Client: A tryptophan sits in a loop between two arginines on my target, the KfrA N-terminal DNA-binding domain-containing protein from Pseudomonadota. What would a minibinder need to suit this protein?

The target sequence is: MARTADLLTADLFEVPVAVRPTPGALAVGPALRGLLSDILKRSPMTRHEVAARMSELTGEHISKHQLDSWTAESREGWRFPLEYLPALEETIHTHEITAWIADLRGARLSIGREALEAQLGRVAQMRDELARQERQLKKLLGEAQ

The starting design, 84 residues long, is: MSESERQVIAALEANGYTYDVYFDEDDGDIVFYAKTKNGFLLAAALNEDDEVTIVMIQYRNGAREVLDIDLEQLKQVIKELAAQ

Modelled complex:
């Protein structure tokens, strides 16, 4: 058995699968709130600094208390505005929330050069499939003699 | 309990809000999170000087409003929001 893939290669064998669309499957408010809280806790920026930078990037007034309303587990119902997501991720230098949304939808986020490398992999797969089809046709032609 | 805090609590209770109150150690603020029976959300903060620093409303359609208002205006908002 090949070694269990290290962290780098584990993703090569996973196909993203969308969340099954059963009733309630996309009630993601608590998960979003937790992810927002975790990302802000890991940032070296204070919440005041994050709010200030987001305000600059959006042209709107965003306060620390607004950030707190989006992240506290006891504040269910307070909604994070989707239009602020690019400003938040730019401010704290992450793509984690965007990637999480992609995972929910059965997609994988690729960024910059990584997207080109993913496309190259798809082209290589197509080439290999065409080569297999060619071999199969050649066998059929030889058998049909 | 500050007088402003007492007045906010009295207004919330008089208008049937479900609410809680906590102390925000980062700012030294007293923060209220409240919900009307009809589904509106309200949050407000009082600073160490007993002044309202921010009021946030989230309407039933998800729209959010941030208000820069004083305590008397906050009490009026509490009453009006609950009446909708």

Consultant: We can compare each variant with the working design, meaning the best one so far. All structures and outcomes here are computed, with a structure prediction settling each comparison and no assay behind it.

Client: The first variant changes the binder's D to Y at position 24 and D to S at position 29, on strands 1 and 2. What do those aspartates touch?

Consultant: The starting design has no reliable placement on the target, so its contacts are unknown. The pair is a predicted loss. The variant's placement is just as uncertain, leaving the cause open.

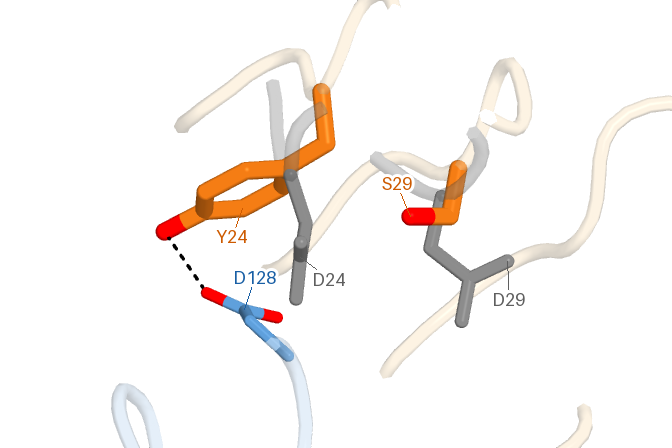
D to Y at position 24 and D to S at position 29 with target D128, the old binder overlaid on the new pose; old side chains are gray, new ones orange and target residues blue. Each close-up shows one of several predicted models, with close polar atoms joined by dashes; a bond that most other predictions lack is treated as absent in the text.

Client: What about D to Q at position 20, on strand 1?

Consultant: It comes out behind the start in the prediction. A negative charge is gone, but no dependable contacts explain the result.

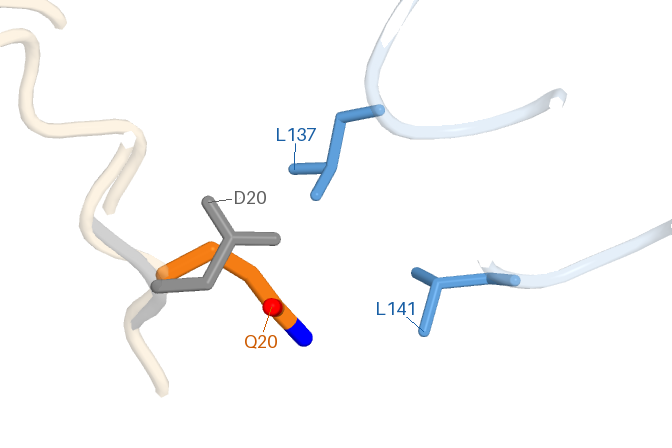
D to Q at position 20 with target L137 and L141, the old binder overlaid on the new pose.

Client: On strand 3, take L to E at position 41 with A to G at position 43.

Consultant: Predicted affinity falls, and the pose remains unsettled. Both edits remove nonpolar surface, and glycine tends to destabilize strands, but either could be responsible.

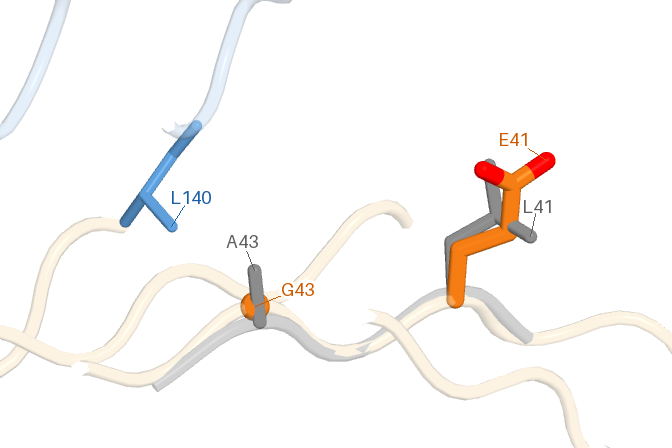
L to E at position 41 and A to G at position 43 with target L140, the old binder overlaid on the new pose.

Client: And on that same strand, L to K at position 41 with L to F at position 42?

Consultant: The modelled interaction gets weaker than the start's. With neither design firmly placed, I cannot tie that to the added charge or the added ring.

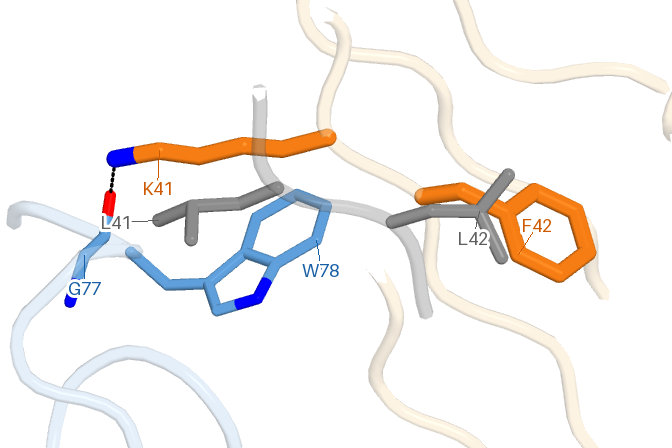
L to K at position 41 and L to F at position 42, with target G77 and W78.

Client: How does Y to D at position 33, on strand 2, fare?

Consultant: That is a predicted gain, and it becomes the working design. The binder now has a well-defined pose, in which D33 lies against target R75, forms a salt bridge with it and hydrogen-bonds to target W78. A short carboxylate probably suits this loop because it can engage both the arginine's charge and the tryptophan, which a bulky, neutral tyrosine would do less well.

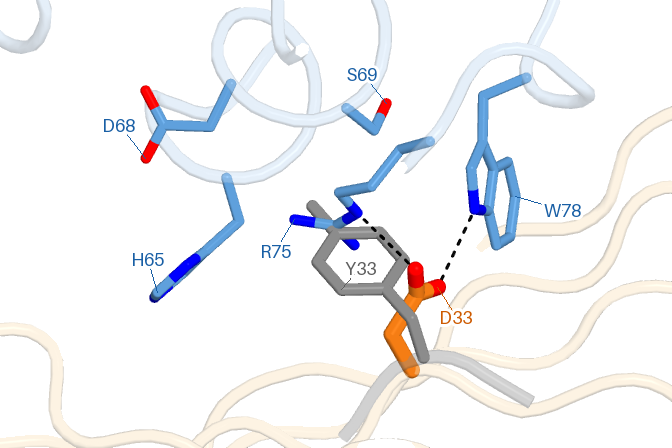
Y to D at position 33, with target residues including R75 and W78.

Client: With D33 in place, consider L to T at position 41. The leucine rests against target G77 and W78.

Consultant: The modelled interface deteriorates sharply, and the binder loses its clear placement. Threonine is shorter and more polar, so it likely cannot cover the glycine and the tryptophan as leucine does.

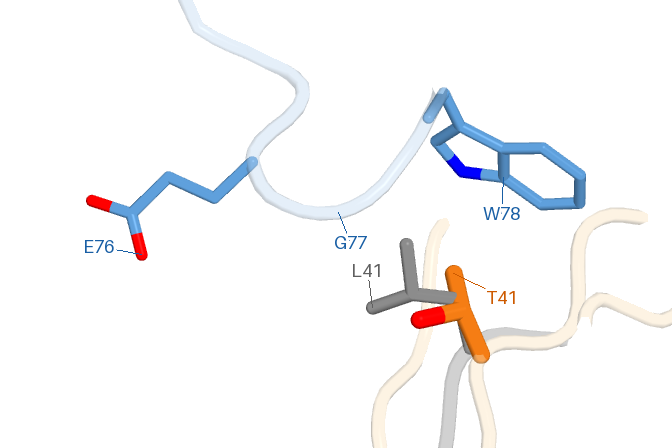
L to T at position 41, with target E76, G77 and W78.

Client: What about D to N at position 33, where the aspartate engages target R75 and W78?

Consultant: A large predicted loss, with no trustworthy pose. Asparagine has nearly the same shape and can still hydrogen-bond, which suggests that the negative charge facing R75 is what matters.

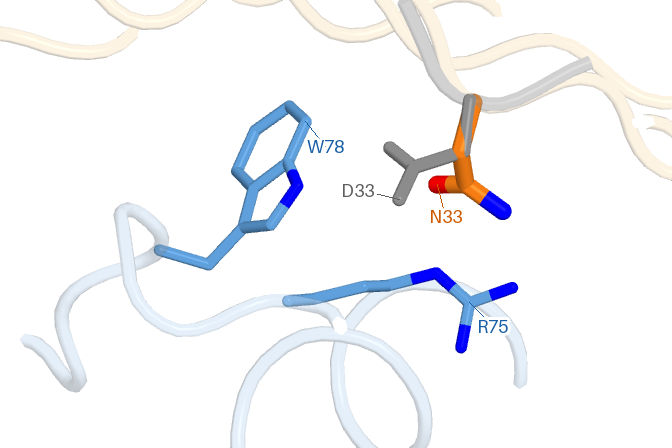
D to N at position 33, with target R75 and W78.

Client: Binder D27, in a loop, hydrogen-bonds to target H48 and forms a salt bridge with target K64. What follows from D to L at position 27?

Consultant: Predicted affinity falls steeply, and the pose becomes uncertain. Leucine's side chain can make neither polar interaction, which is the likely cause.

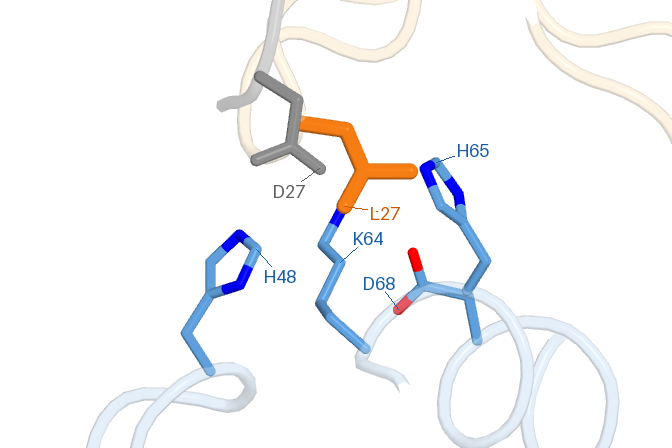
D to L at position 27 with target H48, K64, H65 and D68, the variant overlaid on the earlier design's pose.

Client: Next is D to N at position 29 with R to K at position 64, on strand 5. Binder D29 touches and hydrogen-bonds to target H65, while binder R64 leans on target P81 and pairs with the charge of target E83.

Consultant: Together they come out far behind in the prediction. No new contacts can be read with confidence. Losing the charge beside H65 could matter, as could lysine's shorter reach, but the two effects cannot be separated.

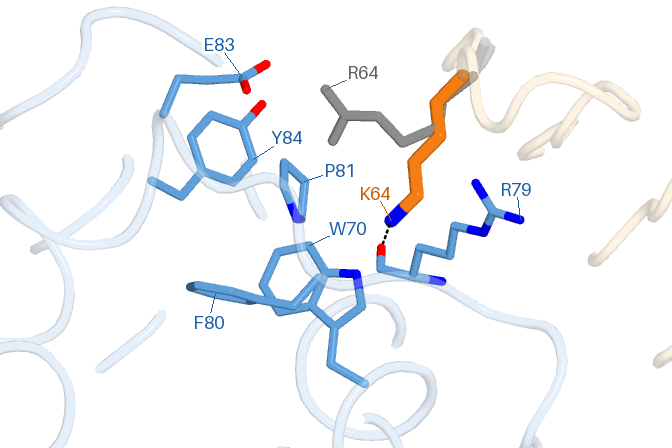
R to K at position 64, with target residues including W70, P81 and E83.

Client: Suppose we combine D to E at position 27 with L to F at position 41. The aspartate meets target H48 and K64, and the leucine meets target G77 and W78.

Consultant: The modelled interaction gets much weaker, and the binder has no settled position. Both side chains keep their general chemistry while growing, so either might overshoot its partners.

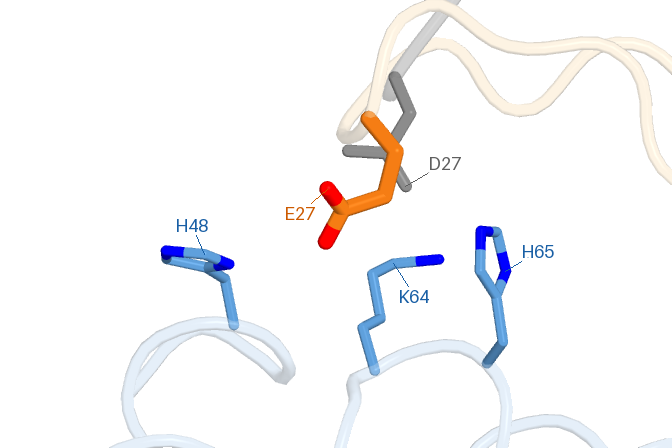
D to E at position 27, with target H48, K64 and H65.

Client: And L to F at position 41 alone, facing that same G77 and W78?

Consultant: Also a large predicted loss, again without a dependable pose. This edit could account for the previous result, so glutamate at position 27 remains unjudged. As both threonine and phenylalanine do poorly, the spot seems to need a nonpolar side chain of leucine's size and shape.

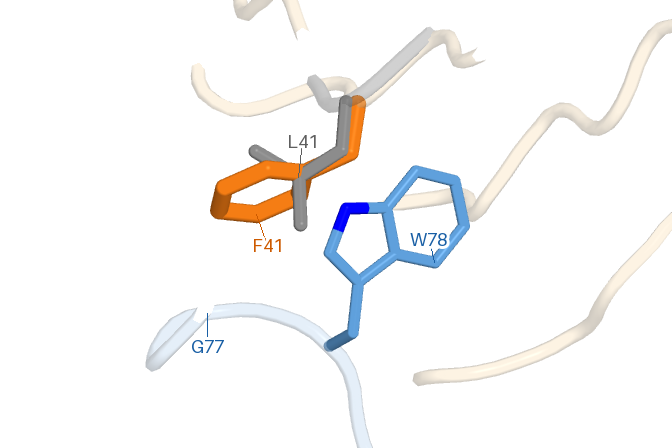
L to F at position 41, with target G77 and W78.

Client: Binder D24 forms a salt bridge with target K64, but also sits near the like charge of target D68. How about D to K at position 24?

Consultant: Predicted affinity falls a long way, and the placement is no longer reliable. Any attraction to D68 is presumably outweighed by turning the K64 salt bridge into a repulsion.

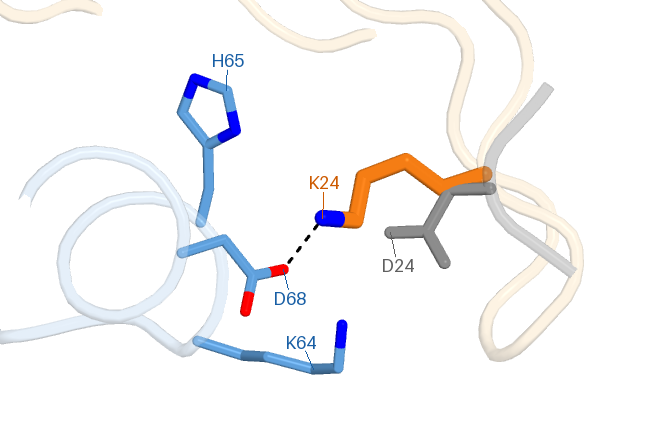
D to K at position 24, with target K64, H65 and D68.

Client: On strand 4 there is Q to E at position 58. The glutamine hydrogen-bonds to the backbone of target G77 and R79, and lies against W78 and R79.

Consultant: The modelled interface deteriorates badly, leaving no clear pose. Glutamine's amide both donates and accepts hydrogen bonds, whereas charged glutamate only accepts. The loop's backbone probably needs that donor, even with an arginine nearby.

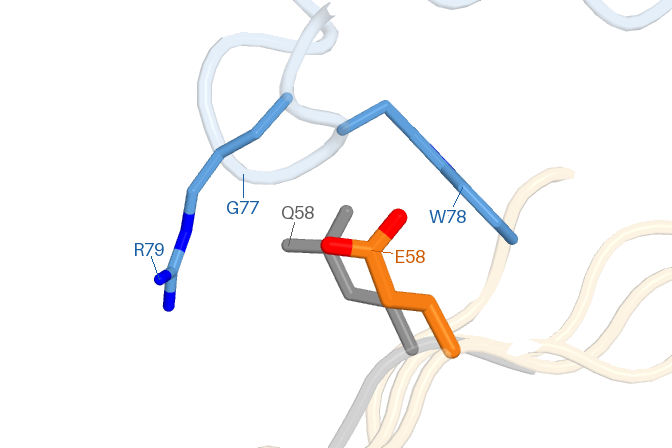
Q to E at position 58, with target G77, W78 and R79.

Client: Along that strand, binder M56 contacts target H65, Q66 and W78. What does M to F at position 56 do?

Consultant: It comes out ahead in the prediction and joins D33 in the working design. F56 keeps those neighbors and also reaches target S69. A broad, rigid ring plausibly fills the space between the target's helix and its tryptophan better than flexible methionine.

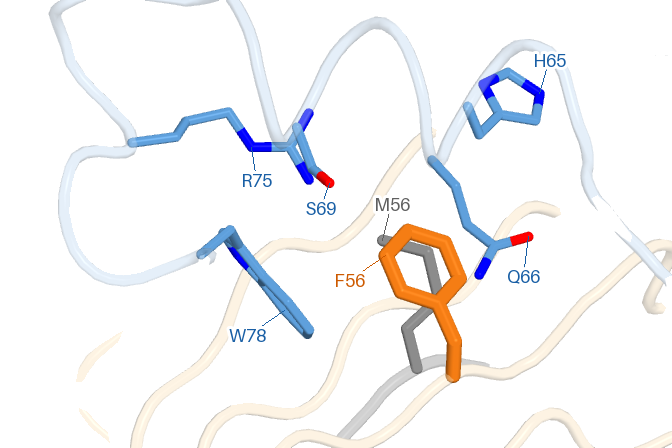
M to F at position 56, with target H65, Q66, S69, R75 and W78.

Client: Next door is I to L at position 57. The isoleucine only grazes target W78.

Consultant: The predicted loss is large, and the pose turns doubtful. So faint a contact does not explain it. Isoleucine's branching near the backbone favors strands and may help position binder F56 and Q58, but that is conjecture.

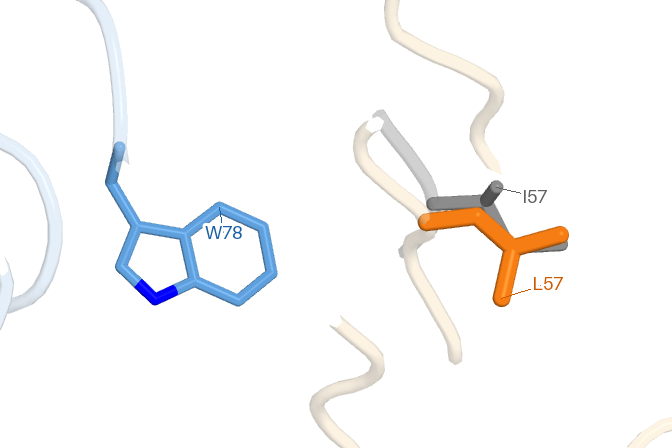
I to L at position 57, with target W78.

Client: Another variant has Y to F at position 22, on strand 1, and R to Q at position 64. The tyrosine hydrogen-bonds to target R75, and the arginine meets target P81 and E83.

Consultant: The modelled interface improves, so the working design takes both edits. F22 rests against R75 without the hydrogen bond. Q64 gives up the E83 salt bridge, but lies against target W70 and hydrogen-bonds to both W70 and the backbone of target R79. The ring may suit arginine's flat face, and the amide may suit its new partners, though neither edit can be credited alone.

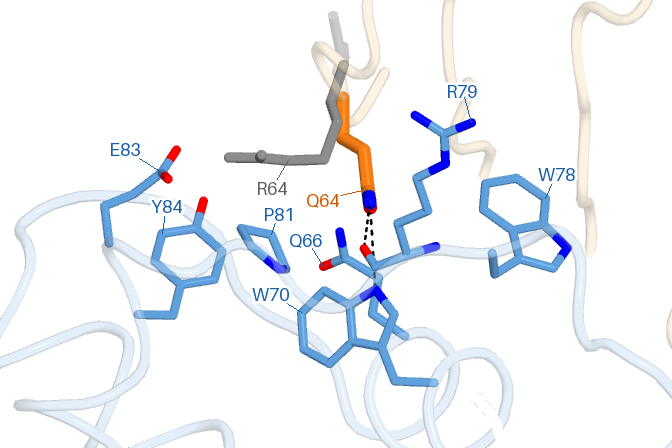
R to Q at position 64, with target residues including W70, R79, P81 and E83.

Client: What of D to H at position 29 with I to H at position 54, on strand 4? The aspartate hydrogen-bonds to target H65, and the isoleucine sits against target S63 and H65.

Consultant: The modelled interaction gets weaker. Both histidines keep the old contacts, and H54 adds a hydrogen bond to S63, but binder D24 no longer touches H65. Losing an acid or a nonpolar side chain may cost more than the new bond returns; the contacts do not settle it.

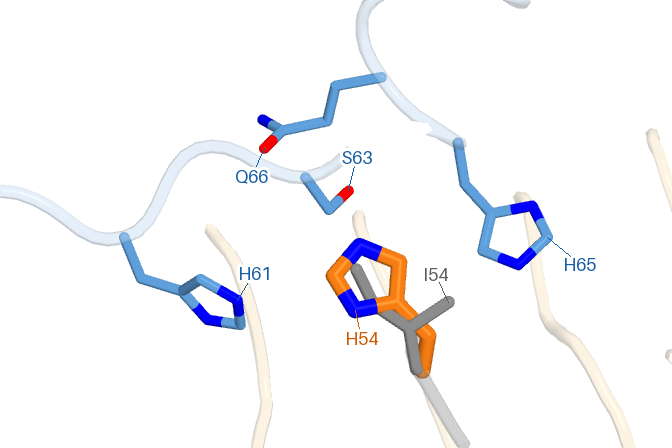
I to H at position 54, with target H61, S63, H65 and Q66.

Client: And D to L at position 24 with Q to E at position 58? Here the aspartate pairs with target K64 and touches H65, close to D68, while the glutamine holds the target loop from G77 to R79.

Consultant: That variant comes out far behind in the prediction, with no credible placement. Glutamate at position 58 already gives a large predicted loss by itself, so the leucine's share is unknown, although it cannot form the salt bridge.

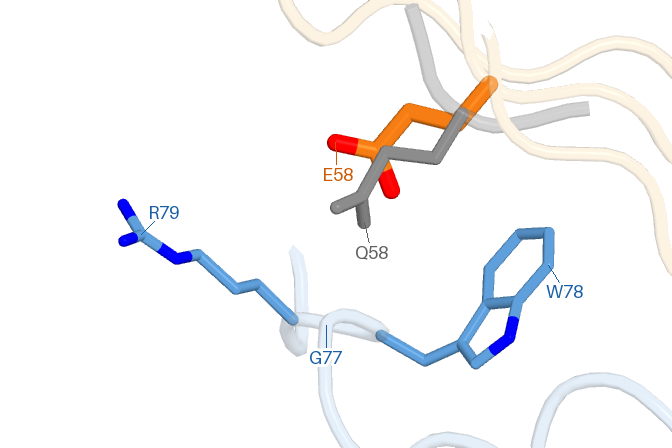
Q to E at position 58 in the paired variant, with target G77, W78 and R79.

Client: Which design is best overall?

Consultant: The working design carrying Y to F at position 22, Y to D at position 33, M to F at position 56 and R to Q at position 64. It comes out far ahead of the start in the prediction, with a confidently modelled interface.

Its sequence is: MSESERQVIAALEANGYTYDVFFDEDDGDIVFDAKTKNGFLLAAALNEDDEVTIVFIQYRNGAQEVLDIDLEQLKQVIKELAAQ

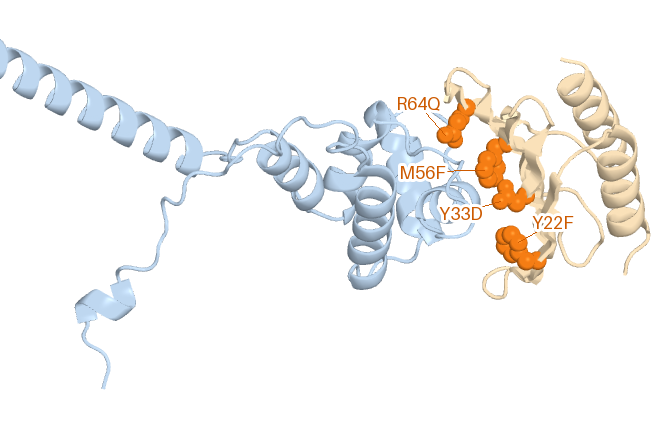
The whole final complex, with the target pale blue, the binder pale orange and side chains that differ from the start as orange spheres.

Client: So what does this target want from a binder?

Consultant: The predictions favor a sheet that fits closely around the target's W78 loop. On the binder, that means a negative aspartate at 33 for target R75, leucine at 41 against G77 and W78, an aromatic ring at 56 between loop and helix, and glutamine's amide at 58 for the loop backbone. Binder F22 and Q64 are favored as a pair.

At the target's helices, they favor keeping the binder's acidic cluster: D24, D26 and D27 around target K64, and D29 at target H65, although D26 is never varied and D29 never alone.

They argue against neutralizing binder position 33, putting a positive charge at 24 or leucine at 27, shrinking or enlarging L41, making 58 acidic, placing histidines at both 29 and 54, or replacing I57 with leucine. Even a chemically modest edit can bring a large predicted loss at this site.